The target is a bacterial mRNA interferase: MTEPRKTPKCGEVWWVDLEPVKGREQGGRRPCLIVSVDEFNRLPHGLVWTVPITSNIRFKHAFAVTARPPDGGLKVESLILAHQLRTLSTERLAKRAGVIPNAVFDEVKKRLALALGF

The starting nanobody, numbered sequentially along its chain, is: EVQLAESGGGLVEPGGSLRLSCAASGRTFSDYRMGWGRQAPGKQRELVATITSSGKANYVDSVKGRFTISRDNAKNTVYLQMNSLKPEDTAVYYCNADPEAEPWSDNDSWGQGTQVTVSS

Modelled complex:
Amino acid sequence: MTEPRKTPKCGEVWWVDLEPVKGREQGGRRPCLIVSVDEFNRLPHGLVWTVPITSNIRFKHAFAVTARPPDGGLKVESLILAHQLRTLSTERLAKRAGVIPNAVFDEVKKRLALALGF
Amino acid sequence: EVQLAESGGGLVEPGGSLRLSCAASGRTFSDYRMGWGRQAPGKQRELVATITSSGKANYVDSVKGRFTISRDNAKNTVYLQMNSLKPEDTAVYYCNADPEAEPWSDNDSWGQGTQVTVSS
């Protein structure tokens, strides 16, 4: 049995199900930014590397990058938390919101490189 | 639930102007952040302009200075004034409504769309 697999692309913003058994009715979805390259995202393992996005702008941090609406499909001023890199299953990706501008993504890449020592 | 009906699309020459309208019904219009998205041929739909219930507008860089979003709360209507149109603006334009109480809702509503074609 083969199901269509979501194929998220690097630089895209996706809504992620934090509690998949609850669905969408409780507002438990959070936006995340796909930072893994397209070649990684297409591998059959069904994994992506992501950083979370928060609307709580009081979480200012050296590794936070500001994203402003409507960039990436975001509706409010938000912070991309580059220091909170995590692996997610593509099964947790619910809905594509958009793609952030290259200039914003470049700032995220700088923070990731710094944190990882590249 | 909110229902959205777009109008005002059409064929226009490069450099021309169009004004899109979106009538909203169903729920209290003032509770919504409104917007316009577009889907160019072969592309995915992307938001291009938003306006808060208090009237604060935001735009993607590709339309800043050319497009103006506005709203009339008495008429439950949102507008997109598109000036200096370019062939790359050719797309189906969709009205978007999103409850302002939820900054991270993916339960926004989209209309059926209106075609804008810019050709020489």
């Amino acid at each position: 049995m083969t199901e269509p697999r979501k194929t998220p692309k690097c630089g895209e913003v996706w809504w992620v199900d934090l509690e998949p058994v609850k669905g969408r009715e409780q507002g438990g979805r959070r936006p995340c930014l796909i930072v893994s390259v397209d070649e990684f995202n297409r591998l059959p393992h069904g994994l992506v590397w992501t950083v979370p996005i928060t609307s709580n702008i009081r979480f200012k941090h050296a590794f936070a990058v500001t994203a402003r609406p409507p960039d990436g499909g975001l509706k409010v001023e938000s912070l991309i938390l580059a220091h909170q890199l995590r692996t997610l299953s593509t099964e947790r990706l619910a809905k594509r919101a958009g793609v952030i501008p290259n200039a914003v993504f470049d700032e995220v890449k700088k923070r990731l490189a710094l944190a990882l020592g590249f | 639930e909110v229902q959205l009906a777009e109008s005002g699309g059409g064929l226009v020459e490069p450099g021309g102007s169009l004004r899109l309208s979106c009538a909203a019904s169903g729920r209290t219009f003032s509770d919504y952040r409104m917007g316009w998205g577009r889907q160019a041929p072969g592309k995915q739909r992307e938001l291009v302009a938003t306006i808060t219930s208090s009237g604060k507008a935001n735009y993607v860089d590709s339309v800043k200075g050319r497009f103006t979003i506005s709203r009339d709360n008495a008429k439950n209507t949102v507008y997109l004034q598109m000036n200096s149109l370019k062939p790359e603006d050719t797309a189906v334009y969709y009205c978007n409504a999103d409850p302002e109480a939820e900054p991270w809702s993916d339960n926004d509503s989209w209309g059926q769309g209106t075609q804008v074609t810019v050709s020489s």

All structures here are computer models, and the effects on binding are predicted by scoring them, not measured.

The first mutant combines Pro103→Gln and Asn107→Trp in the binder's CDR3, and comes out far behind the starting design in the prediction. Pro103 rests against target Val76, while Asn107 has no regular partner. The mutant cannot be placed reliably on the target, and neither mutation can be blamed alone.

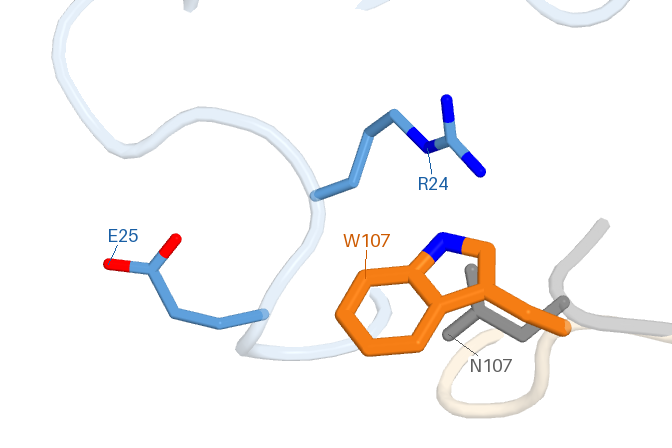
Asn107→Trp is overlaid on the earlier pose near Arg24 and Glu25, with the old side chain gray, the new one orange and these target residues blue. Throughout, dashed lines are the polar contacts of just the one model drawn; a bond that most other predictions lack is treated as absent in the text.

Tyr59→Ile in CDR2 with Asp108→Glu in CDR3 is far inferior by the score. Tyr59 only grazes target Pro70, but Asp108 forms salt bridges with target Lys75 and Lys95. No dependable complex emerges; glutamate may be too long for those bridges, though losing the tyrosine could also matter.

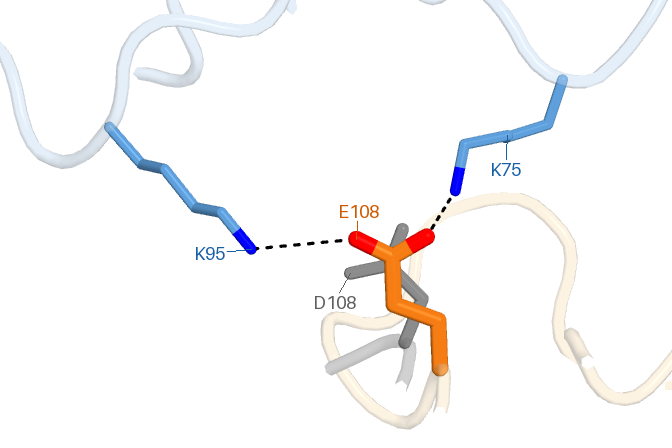
Asp108→Glu is shown with target Lys75 and Lys95.

Asp106→Pro, in CDR3, comes out ahead in the prediction and becomes the running best. Proline gives up the aspartate's salt bridge to target Arg29, yet keeps the packing against target Trp15 and Arg29 and the backbone hydrogen bond to target Lys95. Its ring may steady the loop and offer the tryptophan a more suitable nonpolar neighbour.

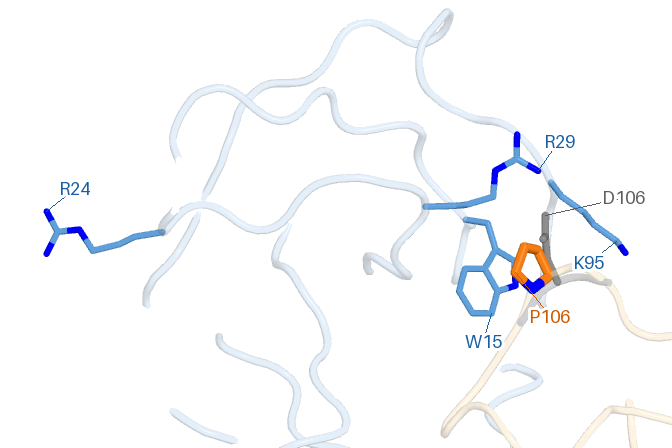
Asp106→Pro is shown among target Trp15, Arg24, Arg29 and Lys95.

Adding Glu102→Lys and Trp104→Tyr to CDR3 puts the design far behind the running best in the prediction. Glu102 makes no lasting contact, whereas Trp104 lies against a broad target patch that includes Trp15, Pro31, Ile53 and Val76. The mutant's placement is uncertain, and the charge reversal cannot be separated from the change of ring.

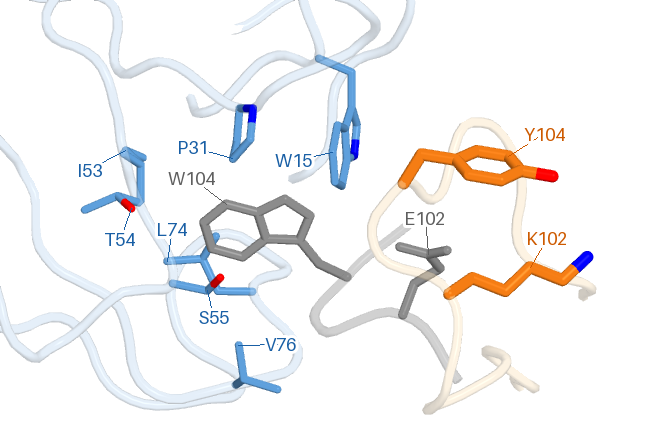
Trp104→Tyr and Glu102→Lys are overlaid on the earlier pose, with target Trp15, Pro31, Ser55 and Val76.

By the score, Asp98→Gln in CDR3 is greatly inferior. Asp98 makes a salt bridge with target Lys75, which a neutral amide cannot reproduce. The mutant finds no settled orientation, suggesting that this charge pair helps anchor the binder.

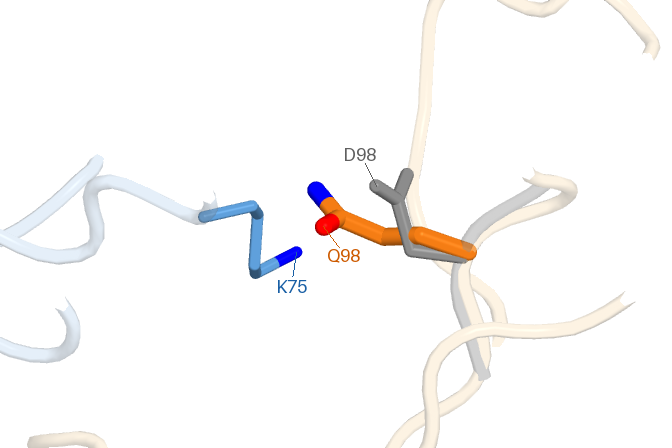
Asp98→Gln is overlaid on the earlier pose beside target Lys75.

A mutant carrying Thr50→Tyr in CDR2 and Pro106→Gly in CDR3 falls far behind in the prediction. Thr50 brushes target Pro69 and Pro70, and Pro106 meets target Trp15 and Arg29. Crowding at the first site or a slacker loop at the second might explain why no reliable complex results.

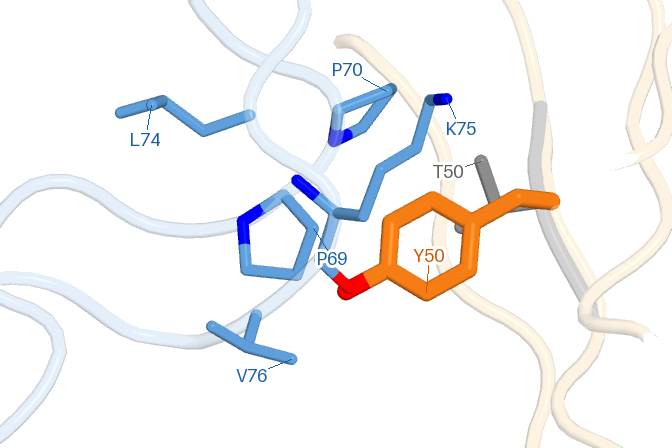
Thr50→Tyr is overlaid on the earlier pose near target Pro69, Pro70 and Lys75.

Pro106→Glu is inferior to the running best by the score. Glutamate keeps the packing and backbone hydrogen bond, and restores the salt bridge to target Arg29. With both acidic residues trailing proline, a rigid, nonpolar ring appears to be worth more here than charge pairing.

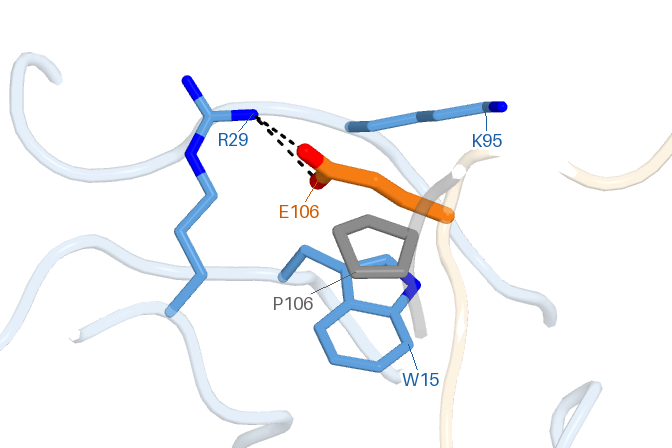
Pro106→Glu is shown with target Trp15, Arg29 and Lys95.

With Asn96→Leu at the base of CDR3, the design comes out far behind in the prediction. Asn96 hydrogen-bonds to target Lys75; leucine is similar in size, but its side chain has no acceptor. The mutant lacks a trustworthy fit, plausibly because the lysine needs polar surroundings.

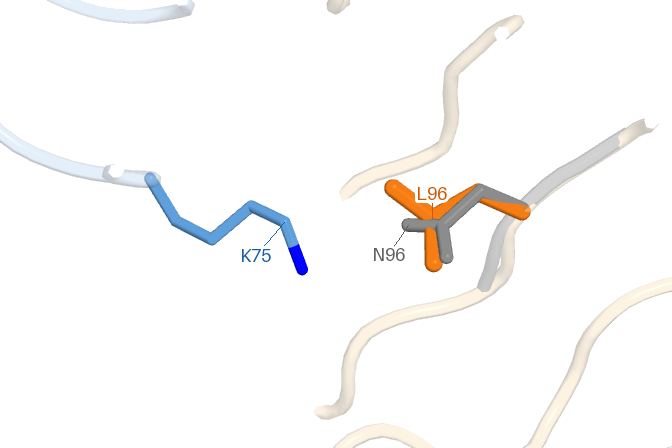
Asn96→Leu is overlaid on the earlier pose next to target Lys75.

Thr50→Phe together with Pro106→Ile is inferior by a wide margin in the score. A large ring replaces a small residue near target Pro69 and Pro70, while CDR3 loses its constraint beside target Trp15. The new contacts cannot be established, and either mutation could be responsible.

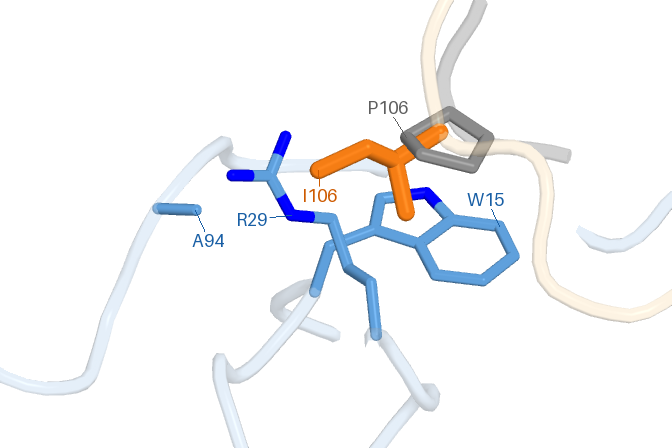
Pro106→Ile is overlaid on the earlier pose by target Trp15, Arg29 and Ala94.

Ser105→Tyr, in CDR3, lands far behind in the prediction. Serine makes only glancing contact with target Trp15, and the mutant has no well-defined position. A lightly engaged residue need not have spare room around it, and the ring may disturb the loop between binder Trp104 and Pro106.

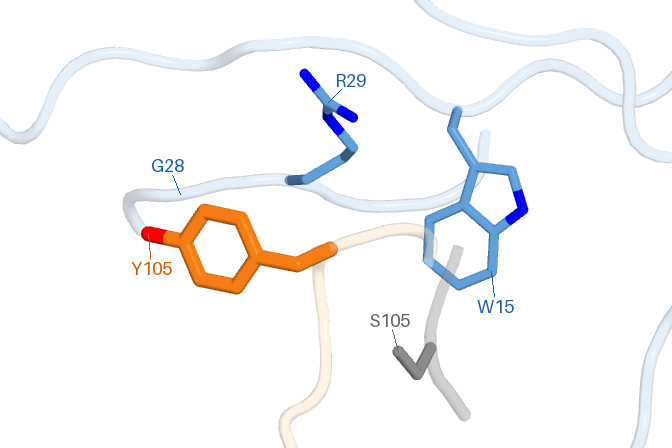
Ser105→Tyr is overlaid on the earlier pose near target Trp15, Gly28 and Arg29.

The CDR3 mutant Pro103→Phe is much inferior by the score. In the running best, Pro103 skims target Ser55, Lys75 and Val76. Phenylalanine leaves the docking uncertain, so the proline may matter more for shaping the loop than for its contacts.

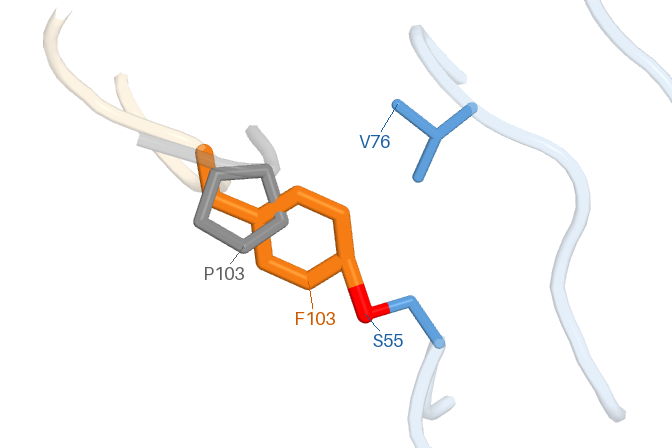
Pro103→Phe is shown with target Ser55 and Val76.

In CDR2, Asn58→Tyr comes out a long way behind in the prediction. Asn58 sits against target Pro69. Aromatic rings often stack well on proline, but this mutant yields no convincing arrangement, perhaps for lack of space.

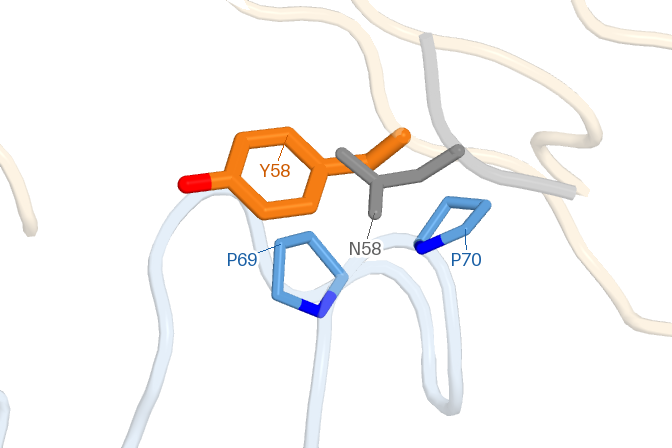
Asn58→Tyr is shown beside target Pro69 and Pro70.

Arg33→Met, in CDR1, is inferior by the score. Both side chains lie against target Lys75, so the contacts do not explain the difference. Removing a positive charge beside a lysine is evidently no guarantee of a predicted gain.

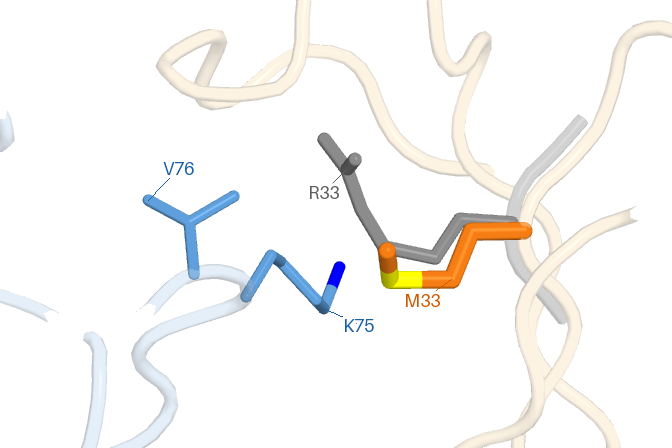
Arg33→Met is shown with target Lys75 and Val76.

Pairing Asn58→Trp with Trp104→Met leaves the design far behind in the prediction. The first adds bulk beside target Pro69, and the second withdraws a flat aromatic surface from target Trp15 and Pro31. Either could account for the absence of a credible complex.

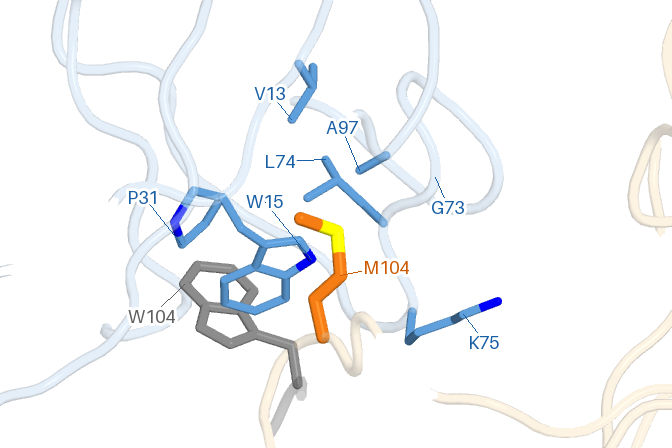
Trp104→Met is shown with target residues including Trp15, Pro31 and Leu74.

Asn58→Trp with Trp104→Thr is far inferior by the score. Threonine is probably too small to cover the tryptophan's patch, and the mutant's orientation is unresolved. However, a large ring at position 58 has already fared badly alone, so the loss cannot be assigned to position 104.

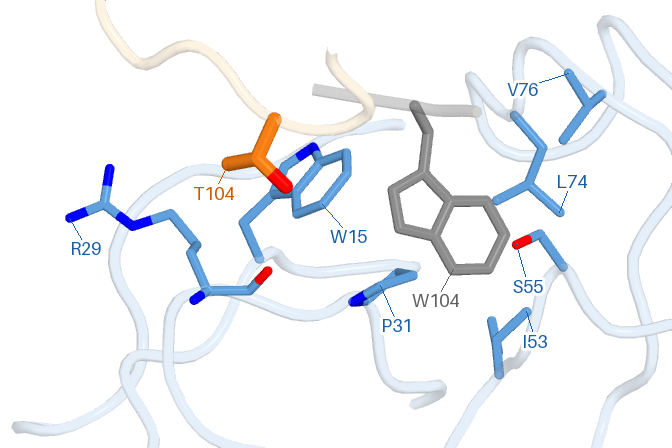
Trp104→Thr is overlaid on the earlier pose among target Trp15, Pro31, Ile53 and Val76.

Thr52→Ile in CDR2 with Trp104→Tyr in CDR3 comes out ahead in the prediction, and both join Pro106 in the running best. Position 52 has no consistent target contact before or after. Tyr104 still packs against target Trp15, Pro31, Thr54, Ser55 and Val76, though no longer against Ile53, Leu74 or Ser78. It gains hydrogen bonds to target Ser78 and the backbone of Thr54 and Ser55, and binder Asp98 now also packs against target Lys75.

A ring tipped with a hydroxyl plausibly suits this partly polar patch. Yet tyrosine is never tested alone, and it fares very poorly alongside Glu102→Lys. That lysine may be harmful, Ile52 may help indirectly, or both.

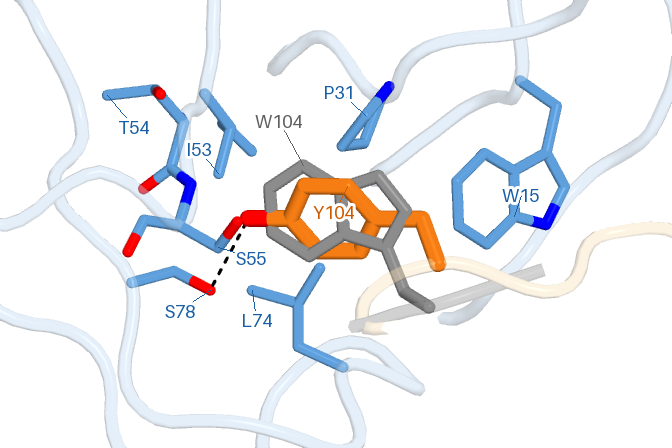
Trp104→Tyr is shown with target Trp15, Pro31, Thr54, Ser55 and Ser78.

Against this running best, Arg33→Tyr in CDR1 is far inferior by the score. Tyrosine keeps the contact with target Lys75 and adds Val76, while binder Tyr104 reaches target Ile53. These gains leave the loss unexplained, although both replacements tried point to a preference for arginine.

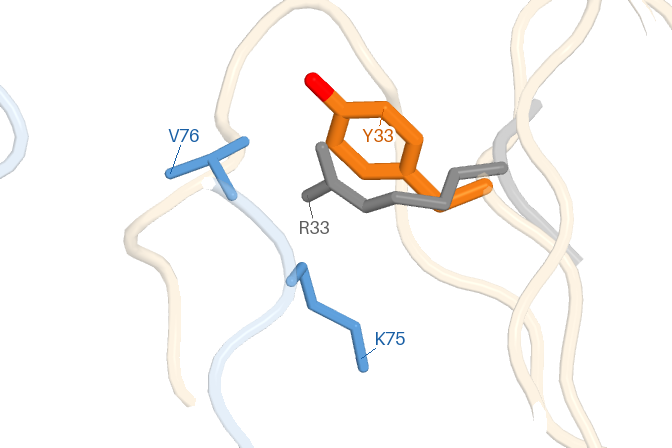
Arg33→Tyr is shown beside target Lys75 and Val76.

Asn58→Asp in CDR2 and Asn107→Arg in CDR3 together come out far behind in the prediction. Asn58 contacts target Pro69, and Asn107 just reaches target Arg29. No firm placement results; an acid against a nonpolar ring, or repulsion between the arginines, could be the cause.

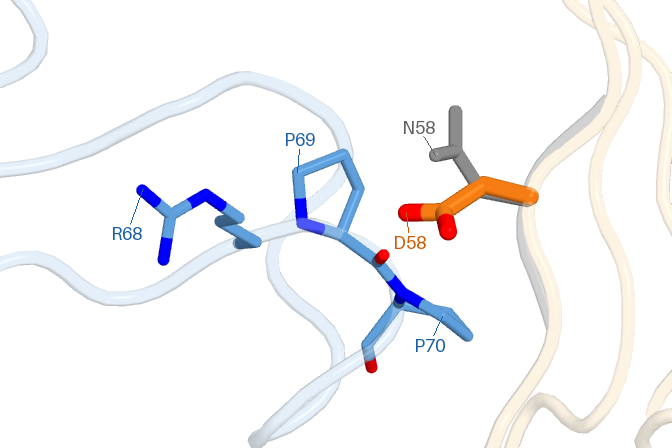
Asn58→Asp is overlaid on the earlier pose near target Arg68, Pro69 and Pro70.

The best design overall carries Thr52→Ile, Trp104→Tyr and Asp106→Pro. It comes out far ahead of the start in the prediction, and its interface is modelled with moderate confidence.

Its sequence is: EVQLAESGGGLVEPGGSLRLSCAASGRTFSDYRMGWGRQAPGKQRELVATIISSGKANYVDSVKGRFTISRDNAKNTVYLQMNSLKPEDTAVYYCNADPEAEPYSPNDSWGQGTQVTVSS

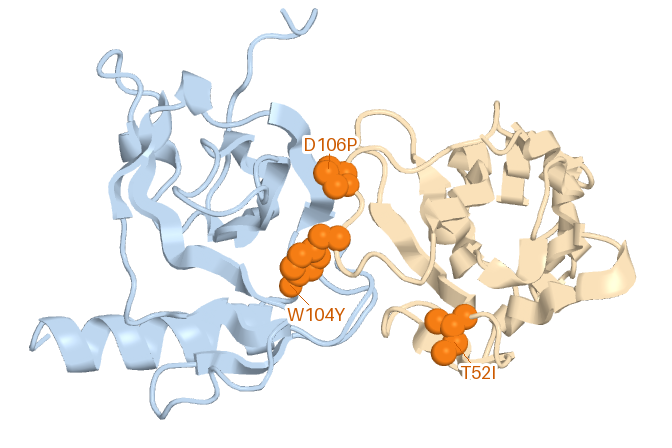
The whole final complex is shown with the target pale blue, the binder pale orange and the side chains that differ from the start as orange spheres.

For this target, the predictions favor a binder that surrounds target Lys75 with polar partners: an amide at position 96, an aspartate at 98, and another at 108 that also pairs with target Lys95. Further along CDR3, they favor an aromatic ring at 104 against target Trp15 and Pro31, with tyrosine, accompanied by Ile52, adding hydrogen bonds. Proline is preferred at 103 and at 106, where it outweighs a salt bridge. Binder Arg33 and Asn58 are best retained. The framework supplies modelled contacts that no mutation probes, with Leu47 and Val60 on target Pro70, and Gln44 and Glu46 on target Arg96.

The predictions disfavor removing the charge at binder position 98 or the polarity at 96, and placing aromatic rings at 33, 58, 103 or 105. Rings at 50, bulky residues at 107, lysine at 102 and glutamate at 108 are also suspect, though each appears only alongside another mutation.